# A minibinder for a hydrogenase maturation protease

The target is a hydrogenase maturation protease from Verrucomicrobiota.

Target sequence: MPALIDSTLVGEANAAAPQGAAGDRVLVLGVGNLLMGDEGVGIHVLRRLERERPIAGVRLLDGGTGGVNLLTEFDGADDIIMIDATRDGRRAGTITFLQPEFVGDLPRGLGAHDFGLKDLFAAAALLGRLPRIHLYTIAVAEVKPMCTELSAAVAAVVPAVVRAVHTHAARLAAARA

Starting binder: SSLRRPYTVDLSKATFKKRDILGDTRIDLYEFEGYKVILIKRGDVLHVVLAKDGRMSISTTLVKGDPKIVTVLV

Backbone model:
């Protein structure tokens, strides 16, 4: 008999803790693995955003290494700003902005931290509830297990990403008001 | 912190709508008793998504092959 694992409760409990209200239609989602050096950059950006002035209508979520459980968070959002690392051979710290509409638009090397972002995107699209995705990627070169620190190159770009995401979230929230 | 209940979907009685293949992942959409039912399978890992009326439940199991009956805790 297959084992049944219900992960919905974990996701809902984590969502109850994030900055902002659960009904907010703009979600800023940091994803990554804080214990794998530069693979944690999405979470580092999110934690910096949590120290910025809160924006009405914007919810911040630490997605961790996420997986399919983040699908319930997609259902509640009209716009999602996602921040993630990529391993695509480009110089560490290179920032890329994308607005994917289909799973095929997702960059290669996304999900180096092994959660099913493509699966989330495809499932949300099949449900007819794919929010507008605004994807910020930061190129990374090294994986350092059991390391919470960002490399100098990646750390140097975090403030610029924080400012860009904060401004973008505010604009999206204002457009929804 | 409430006790969840199993909801069973007999896929032989569901209406198949669409299949997407994404590398090693197969994603199937069914309709069953007014629900949208999404099966996301990669290797032996199966995620089952049950959605209706703005509510969503997700359960994950380990299963070999293609099940004919799946269960979601709702």
């Amino acid at each position: 008999m297959p084992a049944l694992i219900d992960s919905t409760l974990v996701g809902e409990a984590n969502a109850a803790a994030p900055q902002g209200a659960a009904g907010d239609r703009v979600l800023v989602l940091g994803v990554g693995n804080l214990l794998m050096g530069d693979e944690g950059v999405g979470i580092h950006v999110l934690r910096r955003l949590e120290r910025e002035r809160p924006i009405a209508g914007v919810r911040l979520l630490d997605g961790g290494t996420g997986g399919v459980n983040l699908l319930t968070e997609f259902d509640g959002a009209d716009d999602i700003i996602m921040i993630d690392a990529t391993r695509d051979g480009r110089r560490a710290g290179t920032i890329t902005f994308l607005q994917p509409e289909f799973v095929g638009d997702l960059p290669r090397g996304l999900g180096a931290h092994d959660f099913g972002l493509k699966d989330l995107f495809a499932a949300a699209a099949l449900l007819g509830r794919l929010p507008r995705i605004h994807l910020y990627t930061i190129a990374v070169a090294e994986v350092k297990p059991m390391c919470t620190e960002l490399s100098a190159a990646v750390a140097a770009v975090v403030p610029a990403v924080v400012r860009a995401v904060h401004t973008h979230a505010a604009r999206l929230a204002a457009a929804r008001a | 912190s409430s006790l969840r209940r199993p909801y069973t979907v007999d896929l032989s009685k569901a209406t198949f709508k669409k299949r997407d293949i994404l590398g090693d992942t197969r994603i199937d959409l069914y309709e069953f008793e007014g629900y949208k039912v999404i099966l996301i399978k990669r290797g032996d890992v199966l995620h089952v998504v049950l959605a209706k009326d703005g509510r969503m439940s997700i359960s994950t199991t380990l299963v070999k092959g293609d099940p004919k009956i799946v269960t979601v805790l709702v």

All structures and binding effects described here are computed predictions, not measurements.

## The face of the binder's sheet

Q: The starting design is our first parent. It has no reliable modelled pose, so the contacts of its Met56, on strand 6, are unknown. What's the predicted binding outcome of M56F?

A: A reduction. The mutant cannot be placed reliably either, so there are no contacts to explain why.

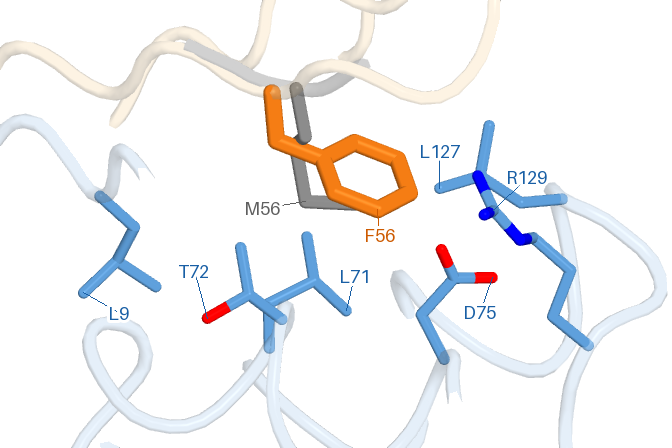
M56F, with the old side chain in gray, the new one in orange and target residues, including Leu71, Thr72 and Asp75, in blue. Dashes in these pictures mark polar contacts in a single prediction; the text follows the consensus of the predictions, so the two can differ.

Q: I38Y puts an aromatic ring on strand 4, where the parent's contacts are also unknown. Would this mutant be predicted to bind more weakly than the parent, or more strongly?

A: More weakly, most likely. The pose stays uncertain, leaving the cause open.

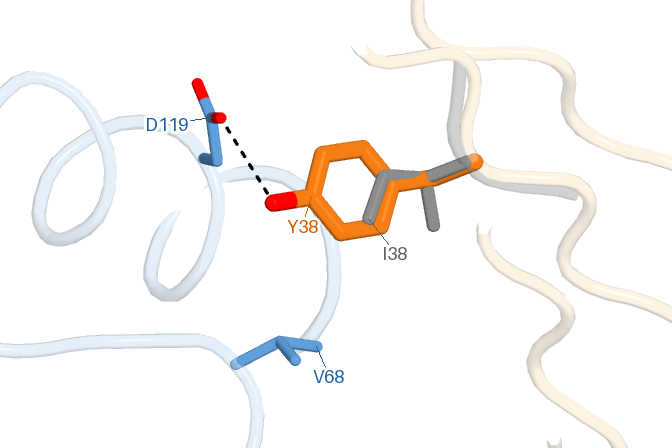
I38Y, with the old binder laid onto the new pose, near target Val68 and Asp119.

Q: Binder Ile27, on strand 3, likewise has no contacts we can trust. If you tried I27M, what would you anticipate for binding?

A: A large predicted improvement. The binder now takes a well-defined pose, with Met27 resting against Asp119, Ala122, Ala123 and Leu126 of a target helix. The small alanines probably leave a shallow hollow that long, flexible methionine fills better than branched isoleucine. This mutant becomes the parent.

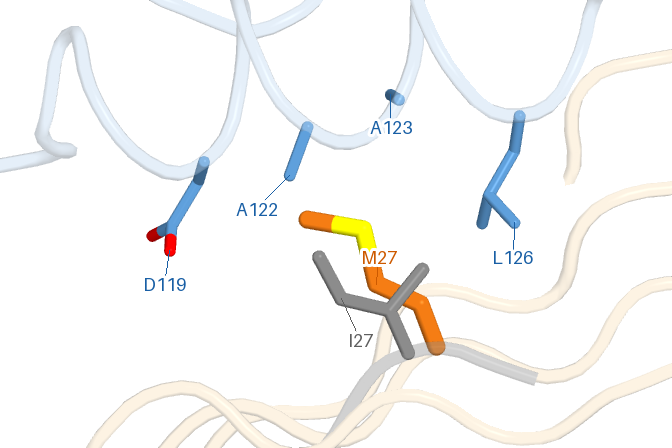
I27M beside target Asp119, Ala122, Ala123 and Leu126.

Q: In the new parent, Ile38 sits against target Ala123, Leu126 and Leu127. What's the predicted outcome of I38F?

A: A large reduction, and the pose becomes uncertain again. Phenylalanine is hydrophobic too, so the likely problem is shape: a broad, rigid ring may keep the sheet from settling on the helix.

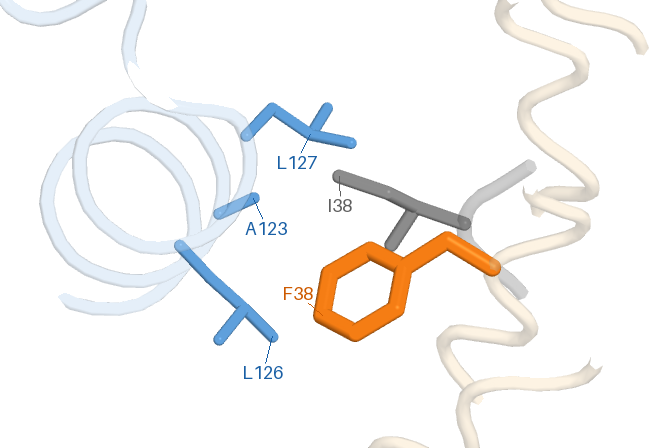
I38F with target Ala123, Leu126 and Leu127.

## Along the target's loops and N-terminal stretch

Q: Binder Arg42, on strand 4, only grazes target Asp114, Phe115 and Asp119. Would the charge reversal R42D weaken or strengthen predicted binding?

A: Probably neither. Asp42 makes no consistent contact with the target, which suggests that arginine's light touch adds little in this parent. Arg42 stays.

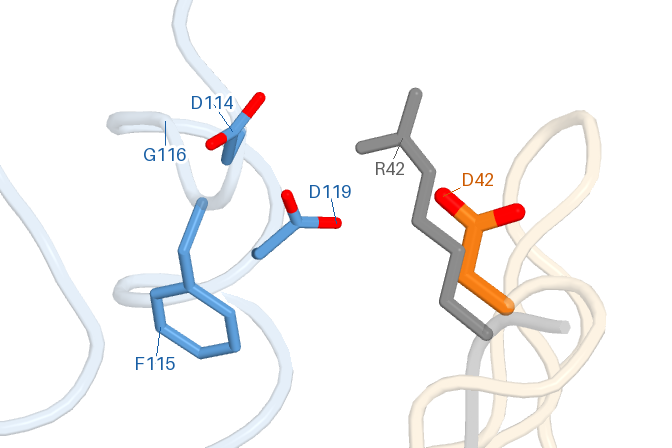
R42D near target Asp114, Phe115 and Asp119.

Q: Binder Thr60, on strand 6, leans on target Ile5, and their backbones share a hydrogen bond. What would you anticipate from T60W?

A: A decline in predicted binding. The binder shifts, and Trp60 lies against target Val10, giving up both interactions with Ile5. The bulky ring may be incompatible with that close backbone pairing.

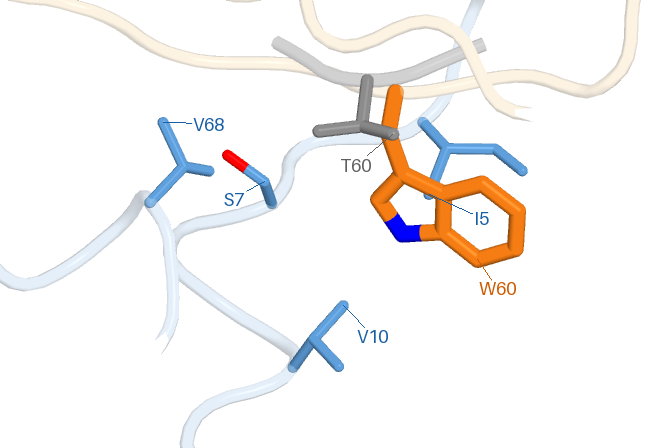
T60W among target Ile5, Ser7, Val10 and Val68.

Q: T60L replaces the same threonine, paired with target Ile5, with a medium-sized hydrophobic residue. What's the predicted outcome?

A: A reduction. Leu60 still touches Ile5, but the backbone hydrogen bond is missing. Even moderate extra bulk may disturb how the two chains meet, and the parent keeps Thr60.

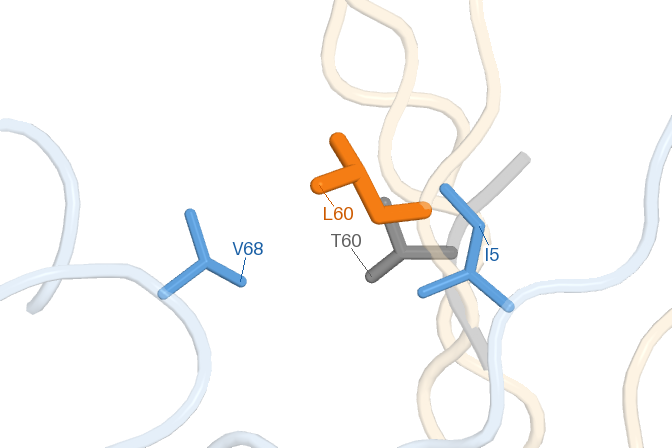
T60L with target Ile5 and Val68.

## The binder's C-terminal strands

Q: Binder Ala51, on strand 5, just brushes target Leu127. Would you expect A51K to bind more weakly than the parent, or more strongly?

A: More strongly, the prediction says. Lys51 lies against target Leu127 and Asp75 and forms a salt bridge with the aspartate, although binder Ile58 loses its contact with target Leu71. Lysine plausibly suits this mixed surface by offering a hydrocarbon stem to the leucine and a positive tip to the acid. A51K joins I27M in the parent.

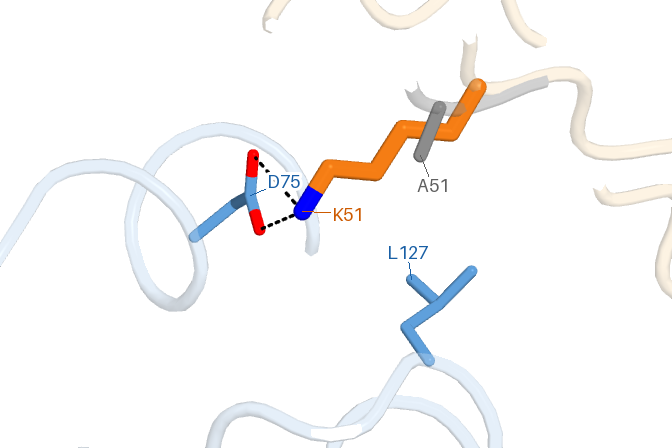
A51K beside target Asp75 and Leu127.

Q: Binder Leu73, on strand 7, has no lasting contact with the target. What would you anticipate from L73I?

A: Essentially no predicted change. Ile73 skims target Asp6, and binder Ile58 gains a backbone hydrogen bond to target Ser7. These additions apparently count for little, and the substitution is not kept.

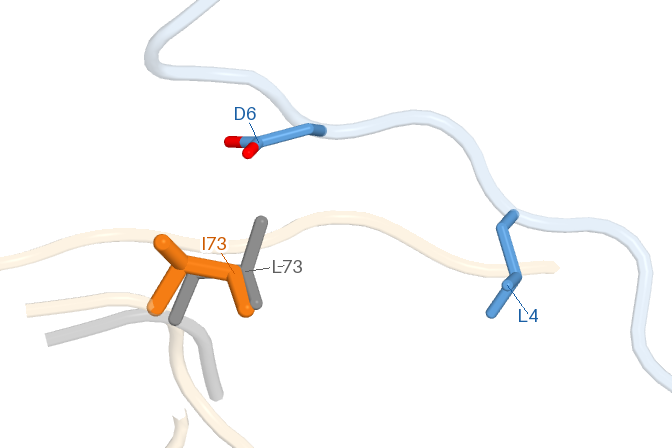
L73I near target Leu4 and Asp6.

Q: In the current parent, Thr60 only lightly touches target Ser7 and Val68. What's the predicted outcome of T60I?

A: A large reduction. Ile60 presses against Ser7, a change that hardly explains so big a loss. Since tryptophan, leucine and isoleucine all fare worse than threonine, this position may need a small or polar side chain.

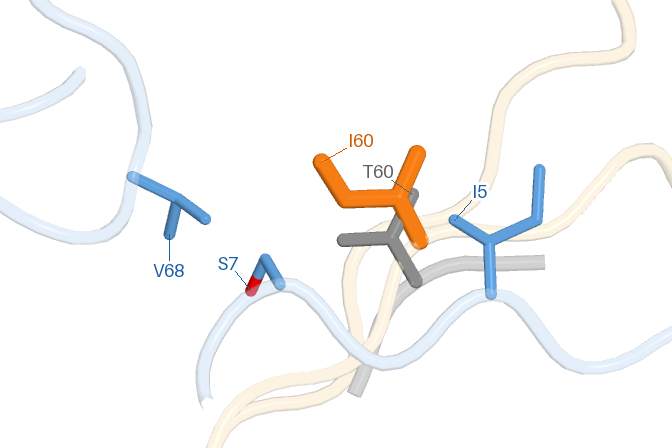
T60I with target Ile5, Ser7 and Val68.

## Polar side chains around the interface

Q: Binder Arg42 now forms a salt bridge with target Asp114 and a hydrogen bond to its backbone. Would R42K make predicted binding weaker or stronger?

A: Probably neither; the two are roughly equal. Lys42 scarcely reaches Asp114, and binder Leu22 loses contact with target Val103. Polar bonds compete with water, which may be why giving up arginine's costs so little. The parent is unchanged.

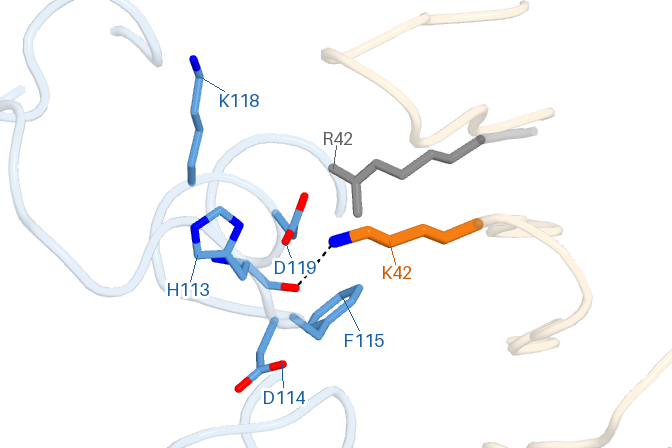
R42K near target His113, Asp114, Phe115, Lys118 and Asp119.

Q: Binder Lys18, on strand 2, rests on target Leu126. If you tried K18Q, what would you expect?

A: Essentially no change in computed binding. Gln18 keeps the Leu126 contact, though binder Leu22 again parts from target Val103. The leucine probably meets the side chain's hydrocarbon portion and has little use for its charge. Lys18 stays.

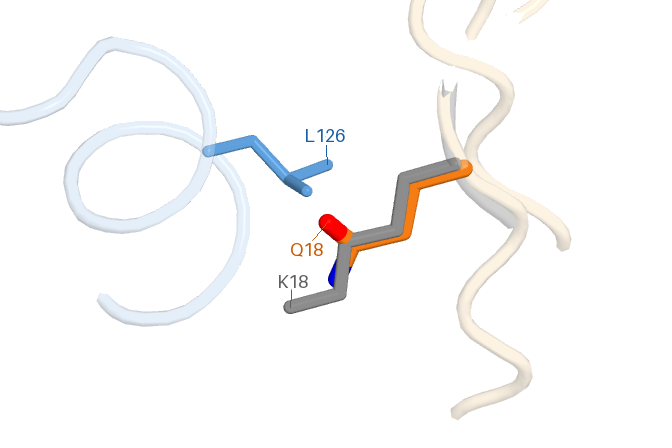
K18Q beside target Leu126.

Q: Arg4 sits in a binder loop and does not consistently reach the target. What's the predicted outcome of R4Y?

A: No meaningful shift in binding. The pose moves, but Tyr4 finds no regular partner either, so the position seems to lie outside the interface. The substitution is not carried forward.

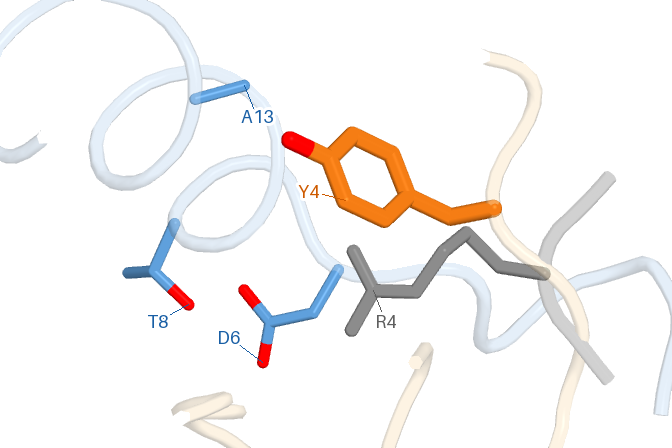
R4Y with target Asp6, Thr8 and Ala13.

Q: Binder Ser59, on strand 6, makes glancing contact with target Ser7. Would S59A be expected to bind more weakly or more strongly?

A: About equally, by prediction. In an altered pose, Ala59 brushes target Leu9, Val10 and Gly11. The serine hydroxyl appears dispensable, but removing it brings no clear gain, and the parent stands.

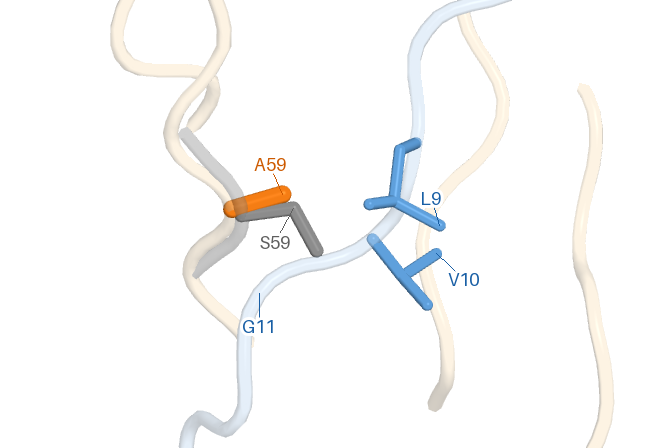
S59A, with the old binder laid onto the new pose, near target Leu9, Val10 and Gly11.

## Strand 4 against the target helix

Q: With Lys51 now in the parent, binder Ile38 still nestles against target Ala123, Leu126 and Leu127. What would you anticipate from I38F in this background?

A: A steep predicted decline. Phe38 touches the same residues, but the binder moves: its Met27 loses target Leu126, while its Lys36 and Lys51 stop packing against target Leu127. The ring seems to make room for itself at its neighbours' expense, which would fit the earlier losses with aromatics here.

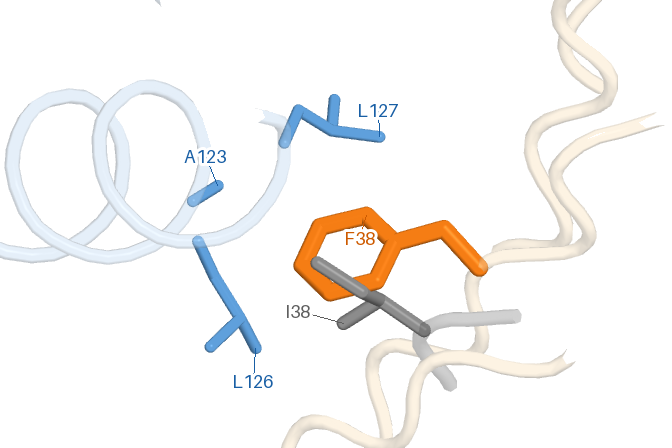
I38F beside target Ala123, Leu126 and Leu127.

Q: Binder Lys36, on strand 4, lies along target Leu127 and donates a hydrogen bond to its backbone. What's the predicted outcome of K36N?

A: No meaningful change. The shorter Asn36 only grazes Leu127, the pose shifts, and binder Ile38 loses contact with target Ala123. The contacts don't explain why this is tolerated. The parent keeps Lys36.

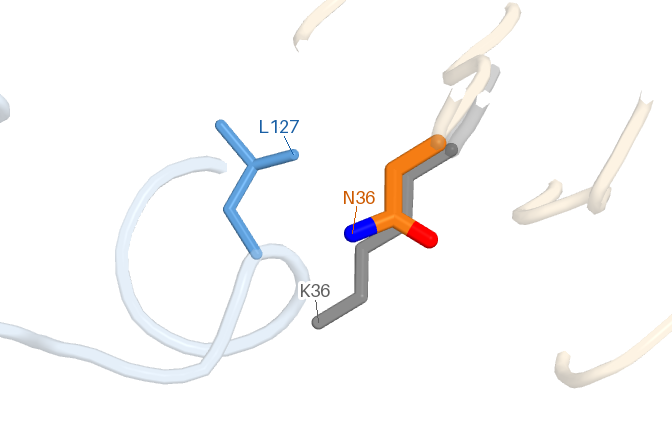
K36N next to target Leu127.

## The whole interface

The best design in the series carries I27M and A51K. It has a confidently modelled interface and is predicted to bind far better than the start.

Final binder: SSLRRPYTVDLSKATFKKRDILGDTRMDLYEFEGYKVILIKRGDVLHVVLKKDGRMSISTTLVKGDPKIVTVLV

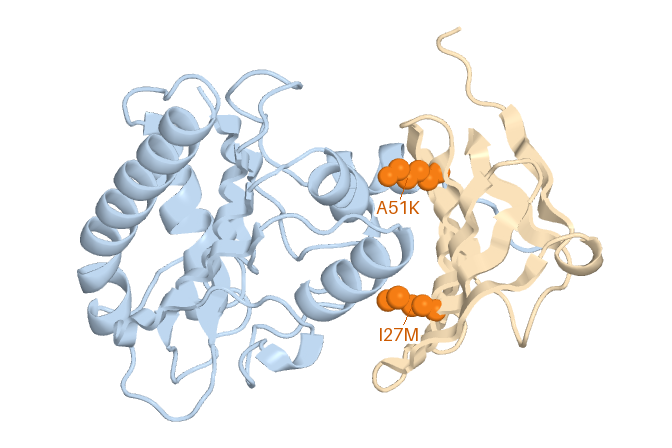
The final complex, with the target in pale blue, the binder in pale orange and the substituted side chains, Met27 and Lys51, as orange spheres.

The predictions favor well-fitted, non-aromatic hydrophobic side chains against the target helix that carries Ala122, Ala123, Leu126 and Leu127: a flexible methionine at binder position 27 and a compact isoleucine at 38. They also favor a long, positive side chain at binder position 51, where lysine reaches both target Leu127 and Asp75.

The binder's Ile40, His47, Val49, Met56 and Ile58 extend the modelled interface over target Phe115, Val68, Leu71 and Thr72. Of these, only Met56 is varied here, so the preferences of the rest remain open. Binder positions 18, 36 and 42 touch the target yet tolerate the substitutions tried, as do the more peripheral 4, 59 and 73.

What the predictions disfavor is misplaced bulk on the binder's sheet: aromatic rings at 38, larger hydrophobic residues in place of Thr60 and, on the weaker evidence of an uncertain pose, phenylalanine at 56.